# What does GrpE want from a nanobody?

One glutamate stands out among the isoleucines and amide side chains at this site on the nucleotide exchange factor GrpE from Chitinophagaceae. The binder is a nanobody. Every structure and binding effect here is computed, not measured.

Target: MQHTLAIINQVFEIKQKLEQDNLAGKFERNFNRLFSAFEEEGYTCNNPLGERYTDSRSDCTANIVGRESKNMMITQVIKPIIYQKENGALTLIQKGIVIVESK

Starting nanobody: EVQLVESGGGLVQAGGSLRLSCAASGFSVEGLLATWYRQAPGKEREWVAAIFLDDSTKYADSVKGRFTISRDNSKNTVYLQMNSLKPEDTAVYYCNVLEVEPPAKIYNYWGQGTQVTVSS

Folding the sequences together gives this model.
């Protein structure tokens, strides 16, 4: 559902902005309940921040900042990875959009 | 219509300063990754500076301490302030802005470039 993706993406962005200001802890229960509601609707939202990026992973689109190297890390996440569960199967419906930098 | 237009390049003596502008229309630069690159004749395009979604910044070692990237959301413009210019800074400078549209379409917008020439 396109509206559901838009809502998930906005909730993710708001959470990230609050984390940047060290305010997210005040709203931890609210965010947990929001993402649980998305899970009940069949949507799983993964944040790949801090993970290693290689060209072999198919769940993210990377935007490189700085010099390329063999040791690229995800340093910022613009959009989360979103899966939809139907009939027990998970389908990737949104690739993460990430910024990668050399470690 | 989406456009990025660089301006502010020119001829300057070594030690001088220039401020490059990258003005956007058709989308907002607020909260987006914006990057300056440069390319000298016969060389590969080189990453220069970036301003991230949270307004944090990073610079190539060759320009650190001399160049400053910034953004003015009210003018929808990204800047590169270049101080203490050296002949080695001579290049065409390009602005890139990464826009992401719902649900997750990525657009890399590029300007046409602006020439910076630093004479000794």
């Amino acid at each position: 559902m396109q509206h559901t993706l838009a809502i998930i993406n906005q909730v993710f962005e708001i959470k990230q902005k609050l984390e940047q200001d060290n305010l997210a802890g005040k709203f931890e229960r609210n965010f947990n309940r929001l993402f649980s509601a998305f899970e009940e609707e069949g949507y799983t939202c993964n944040n790949p921040l801090g993970e290693r990026y290689t060209d072999s992973r198919s769940d993210c689109t990377a935007n490189i900042v700085g010099r390329e190297s063999k040791n690229m890390m995800i340093t910022q996440v613009i959009k989360p990875i979103i899966y939809q569960k139907e009939n027990g199967a998970l389908t990737l419906i949104q690739k993460g959009i990430v910024i990668v930098e050399s470690k | 219509e989406v456009q990025l237009v660089e301006s502010g390049g020119g001829l300057v003596q070594a030690g001088g300063s220039l401020r490059l502008s990258c003005a956007a229309s058709g989308f907002s630069v607020e909260g987006l990754l914006a990057t300056w690159y440069r390319q000298a004749p016969g060389k590969e395009r080189e990453w220069v500076a970036a301003i991230f979604l949270d307004d944090s910044t990073k610079y190539a070692d060759s320009v650190k301490g001399r160049f400053t990237i910034s953004r003015d959301n009210s003018k929808n413009t990204v800047y590169l302030q270049m101080n203490s210019l050296k002949p080695e800074d001579t290049a065409v400078y390009y602005c890139n802005v990464l826009e992401v549209e719902p649900p997750a379409k990525i657009y890399n917008y590029w300007g046409q470039g602006t020439q910076v020439t630093v004479s000794s």

Numbering is sequential along each chain, not by an antibody scheme. Target residues are always labelled as such; all others are the binder's. Each mutant is built on and compared with the template, the best design so far.

## 1. L53Y/A104M

L53, in the CDR2 loop, rests on target I78, and A104, in CDR3, meets target Q94. With L53Y/A104M, would the modelled complex be more or less stable?

Prediction: Much less stable. No reliable binding pose emerges. Both replacements are larger and may crowd the interface, but their effects cannot be separated.

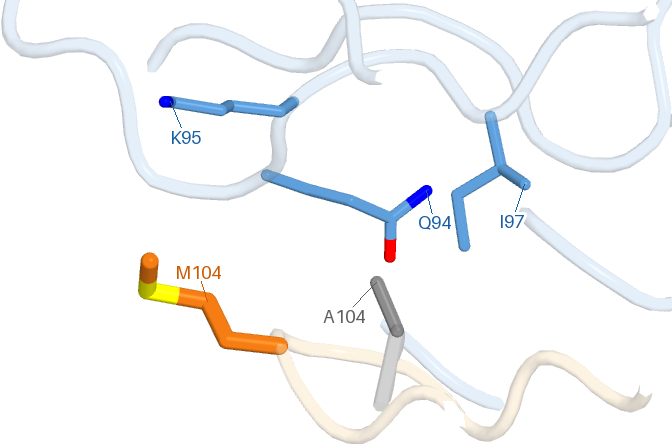
A104M overlaid on the template's pose near target Q94, K95 and I97, with the old side chain gray, the new one orange and target residues blue. Only one of the repeated predictions is pictured each time, with dashes for its possible hydrogen bonds; only those that persist from model to model count as bonds in the text.

## 2. F52N/L53F

F52 in CDR2 lies against target V65, Q76, I99 and E101, and L53 against target I78. Suppose someone swaps in F52N/L53F. Is that a predicted upgrade for binding?

Prediction: No, a steep downgrade. The nanobody cannot be placed with confidence. Asparagine may be too short to span this patch, or a ring at 53 too bulky.

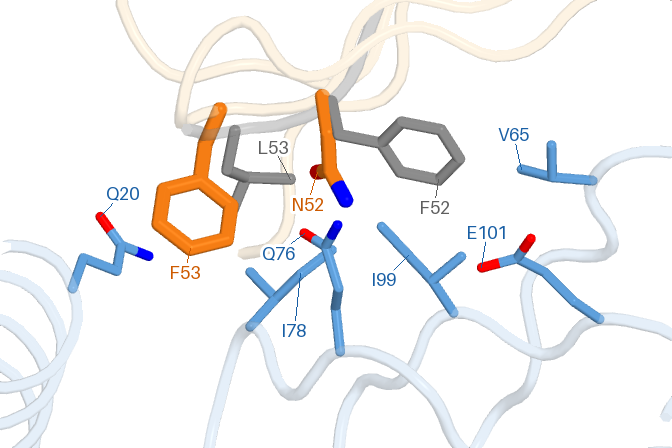
F52N/L53F overlaid on the template's pose near target V65, Q76, I78 and I99.

## 3. L53Y/A104Q

Tyrosine replaces the leucine touching target I78, and glutamine replaces the alanine touching target Q94. What's the computed binding verdict on L53Y/A104Q?

Prediction: Unfavorable, with much weaker binding. The pose is uncertain. Every mutant so far puts a ring at 53, which casts suspicion on it, although none tests it alone.

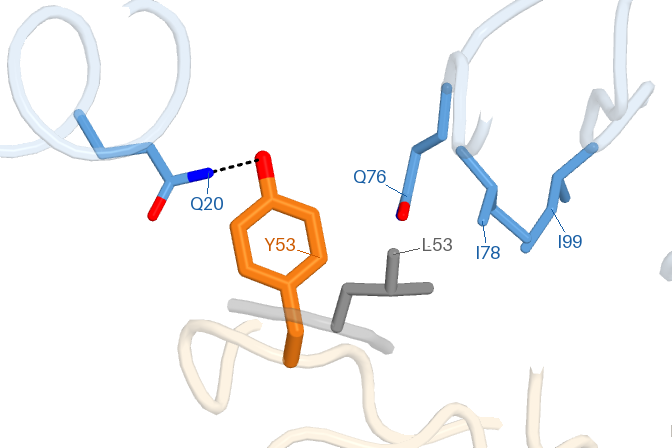
L53Y near target Q20, Q76, I78 and I99.

## 4. K58R

K58 in CDR2 leans on target E101 and forms a salt bridge with it. Is K58R predicted to strengthen or weaken binding?

Prediction: Strengthen it, and this mutant becomes the template. R58 keeps both interactions, while D54 gains a hydrogen bond to target Q76 and F52 loses touch with target I99. Arginine's broad, flat charged group may meet the carboxylate at a better angle.

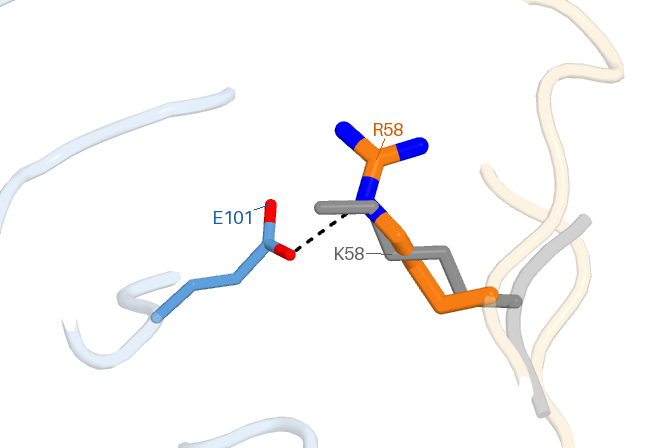
K58R beside target E101.

## 5. L53G/D54Q/A104V

L53 contacts target I78, D54 touches target Q20 and hydrogen-bonds to target Q76, and A104 now only grazes target I97. Is predicted binding diminished in L53G/D54Q/A104V?

Prediction: Yes, greatly. No dependable pose is found. Glycine removes the side chain covering target I78, a plausible cost, though either other edit could contribute.

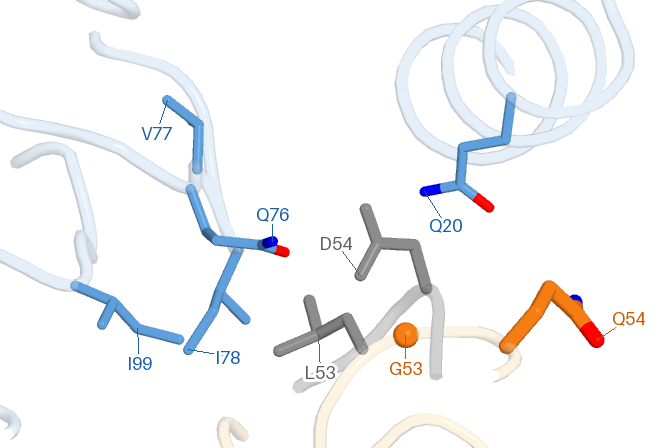
L53G/D54Q overlaid on the template's pose near target Q20, Q76 and I78.

## 6. L53Q/D54G

L53 sits on target I78, while D54 reaches target Q20 and Q76. If L53Q/D54G goes into the binder, is the modelled complex more or less stable?

Prediction: Far less stable. The contacts cannot be read reliably. Glutamine brings a polar group toward a hydrophobic residue, and glycine has no side chain for hydrogen bonding; either could matter.

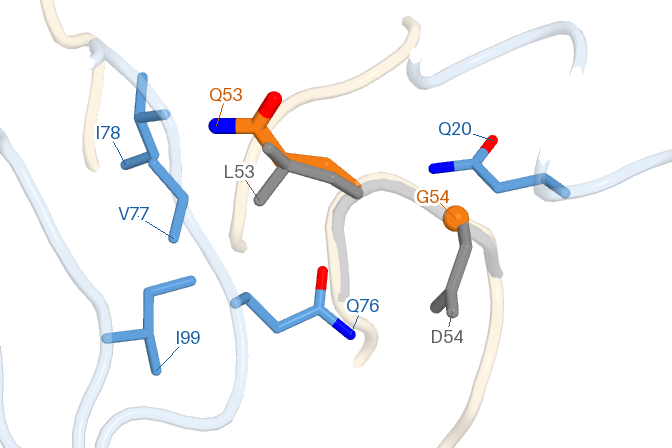
L53Q/D54G overlaid on the template's pose near target Q20, Q76 and I78.

## 7. L98T

L98 in CDR3 presses against target N63. Would swapping in L98T be an expected upgrade for binding?

Prediction: No, a large downgrade. This single edit leaves no trustworthy pose. Although target N63 is polar, position 98 seems to prefer a fully nonpolar side chain, perhaps because threonine's hydroxyl would be buried without a partner.

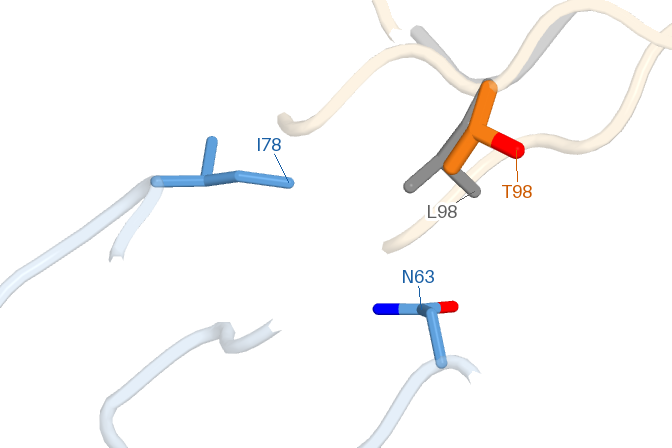
L98T overlaid on the template's pose near target N63 and I78.

## 8. A104I

A104 makes only glancing contact with target I97. What's the modelled binding verdict on A104I?

Prediction: Unfavorable, with weaker binding. I104 settles against target Q94, so the contacts alone do not explain the loss. A bulky, branched side chain may strain the loop.

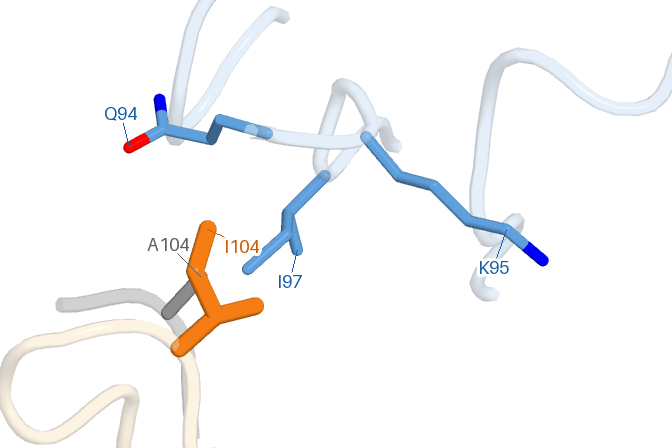
A104I near target Q94, K95 and I97.

## 9. F52R/S56Q/R58P

F52 touches target V65, Q76 and E101, S56 brushes target Q76, and R58 pairs with target E101. Is F52R/S56Q/R58P predicted to strengthen or weaken binding?

Prediction: Weaken it sharply. No convincing pose remains. Proline cannot form a salt bridge and may distort the backbone, but the three edits are not tested separately here.

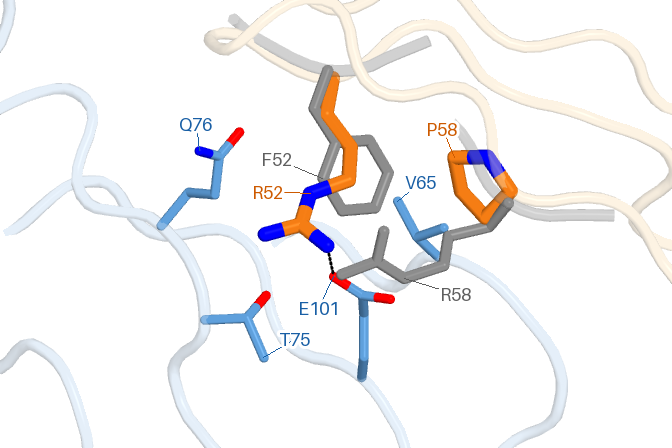
F52R/R58P near target V65, T75, Q76 and E101.

## 10. F52Y/D54T

F52 lies against target V65, Q76 and E101; D54 meets target Q20 and hydrogen-bonds to target Q76. Is computed binding diminished in F52Y/D54T?

Prediction: Yes, severely. The nanobody's placement is uncertain. Tyrosine's hydroxyl may not fit at the end of a rigid ring, or threonine may fail to reproduce aspartate's hydrogen bond.

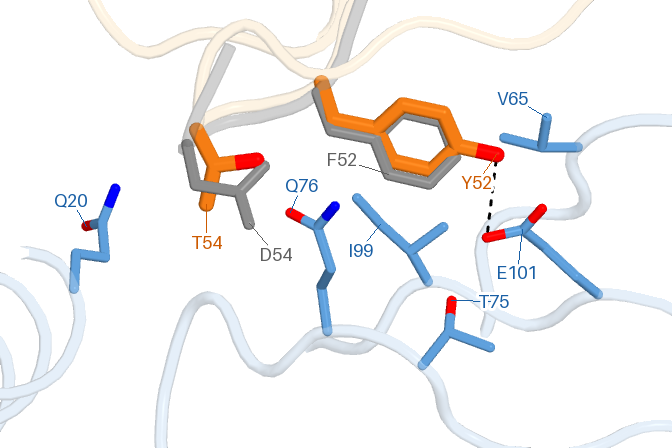
F52Y/D54T near target Q20, V65, Q76 and E101.

## 11. R58I

R58 lies alongside target E101 in a salt bridge. With R58I, would the computed complex be more or less stable?

Prediction: Much less stable. There is no credible pose. Because this edit stands alone, it suggests that position 58 needs the reach and positive charge that lysine and arginine share.

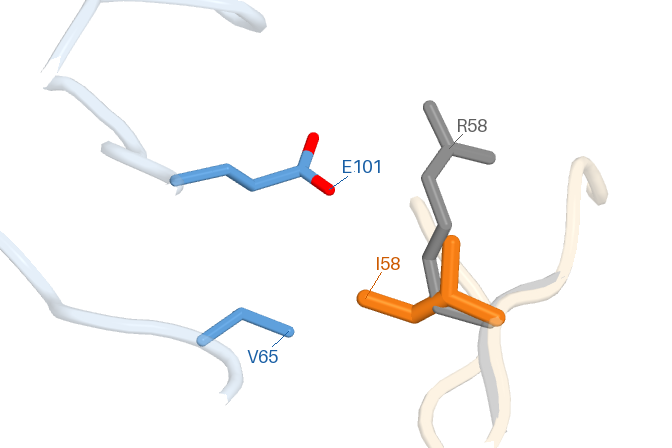
R58I overlaid on the template's pose near target V65 and E101.

## 12. P103L

P103 in CDR3 only skims target N9, K79 and Q94. Suppose P103L is swapped in. Is that a predicted upgrade for binding?

Prediction: Yes, an upgrade, and it joins the template. L103 rests on target Q2, L5 and A6, while the backbone of P102 gains a hydrogen bond to target N9. Leucine probably frees the loop and supplies nonpolar surface for this target helix.

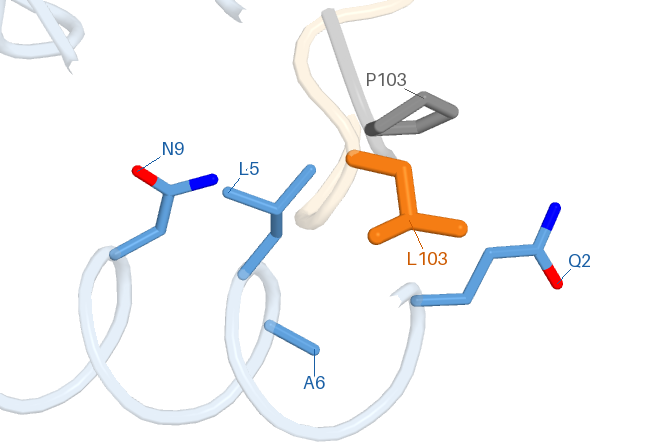
P103L near target Q2, L5, A6 and N9.

## 13. L33V/V100W/I106V

L33 in CDR1 covers target V65 and I99. In CDR3, V100 meets target I78, K79 and I97, and I106 meets target T61 and I97. What's the expected binding verdict on L33V/V100W/I106V?

Prediction: Unfavorable, with far weaker binding. V33 loses target V65, W100 loses target I97 and V106 loses target T61, although binder E101 gains a backbone hydrogen bond to target K79. Poorer packing is the likely cause, with no single edit to blame for certain.

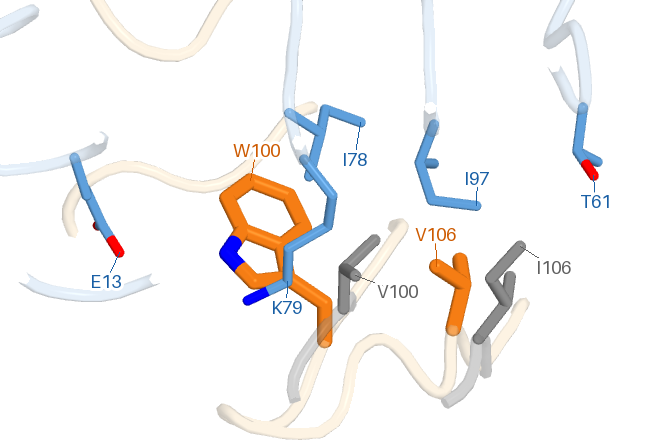
V100W/I106V near target T61, I78, K79 and I97.

## 14. A50I/E101K

A50 in CDR2 just reaches target V65, and binder E101 grazes target K79. Is A50I/E101K predicted to strengthen or weaken binding?

Prediction: Weaken it greatly. No clear pose results. Isoleucine may overfill the space near target V65, or the new lysine may repel target K79.

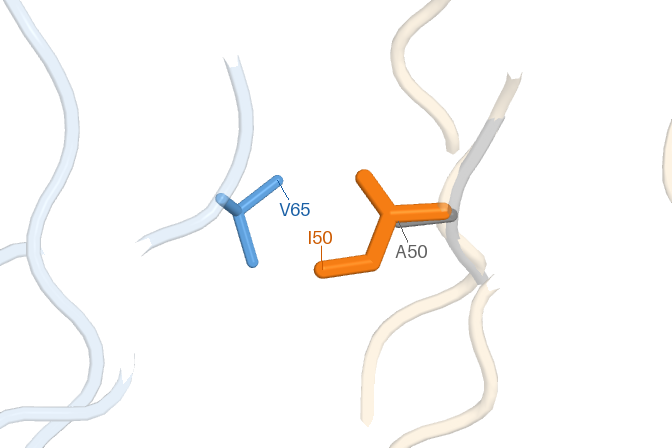
A50I overlaid on the template's pose beside target V65.

## 15. V100T/E101D

V100 sits against target I78, K79 and I97, while binder E101 lightly touches target K79. Is modelled binding diminished in V100T/E101D?

Prediction: No, it is enhanced, and both edits enter the template. T100 keeps target I78 and I97 and hydrogen-bonds to target K79, which D101 only brushes. P102 gains target A6, A104 gains target K79, and L103 loses target L5. Threonine's valine-like shape and hydroxyl may suit this mixed patch, though D101 could share the credit.

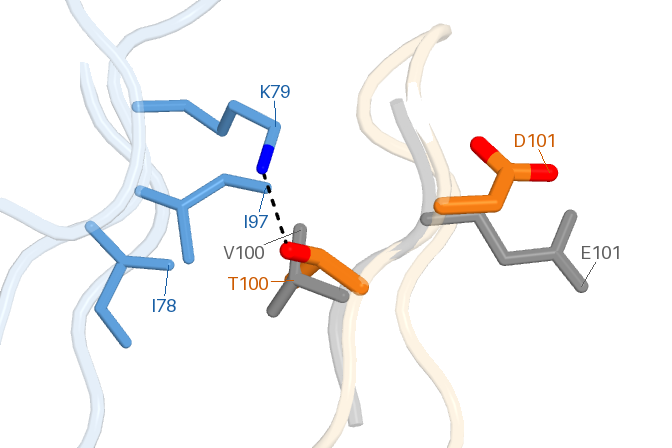
V100T/E101D near target I78, K79 and I97.

## 16. F52R/L98V/L103I

F52 contacts target V65, Q76 and E101, L98 target N63, and L103 target Q2 and A6. With F52R/L98V/L103I, would the modelled complex be more or less stable?

Prediction: More stable, so all three edits are kept. R52 leaves target V65 but retains its other contacts, adding a hydrogen bond to target T75 and a salt bridge to target E101. V98 keeps target N63, and I103 keeps only target Q2. L33 gains target N63, L53 gains target Q76 and I99, and T100 loses target I78.

The new salt bridge may drive the gain, but no edit is isolated. F52R also appears in mutant 9, suggesting that its companions there do the harm.

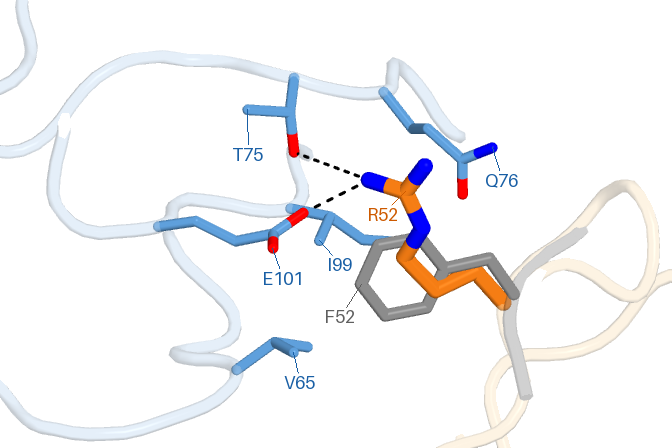
F52R near target V65, T75, Q76, I99 and E101.

## Which design ranks best?

Mutant 16 ranks best, with predicted binding far better than the start's. Its net edits are F52R/K58R/L98V/V100T/E101D/P103I.

Final nanobody: EVQLVESGGGLVQAGGSLRLSCAASGFSVEGLLATWYRQAPGKEREWVAAIRLDDSTRYADSVKGRFTISRDNSKNTVYLQMNSLKPEDTAVYYCNVVETDPIAKIYNYWGQGTQVTVSS

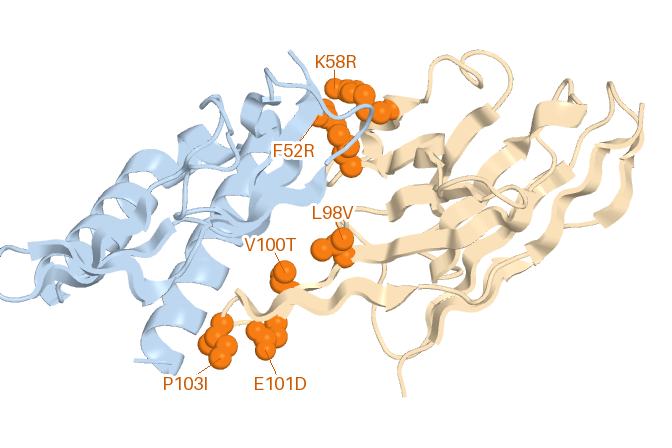
The final complex, with the target pale blue, the binder pale orange and side chains that differ from the start as orange spheres.

## What does this target want?

In CDR2, the predictions favor positive charge facing target E101: arginine at 58 and, less certainly, at 52. They also favor keeping L53 on target I78 and D54 hydrogen-bonded to target Q76, although neither is edited alone.

Across the target's strands, the favored design offers hydrophobic side chains: L33 and the unedited framework residue W47 at target V65, leucine or valine at 98 against target N63, and I106 at target T61 and I97. Threonine at 100 appears to suit target K79, and leucine or isoleucine at 103 reaches the helix at target Q2.

The predictions argue most directly against losing the charge at 58, making 98 polar or enlarging 104. Combined edits also counsel against rings at 53 or 100, bulk at 50, shorter side chains at 33 and 106, and positive charge at binder position 101.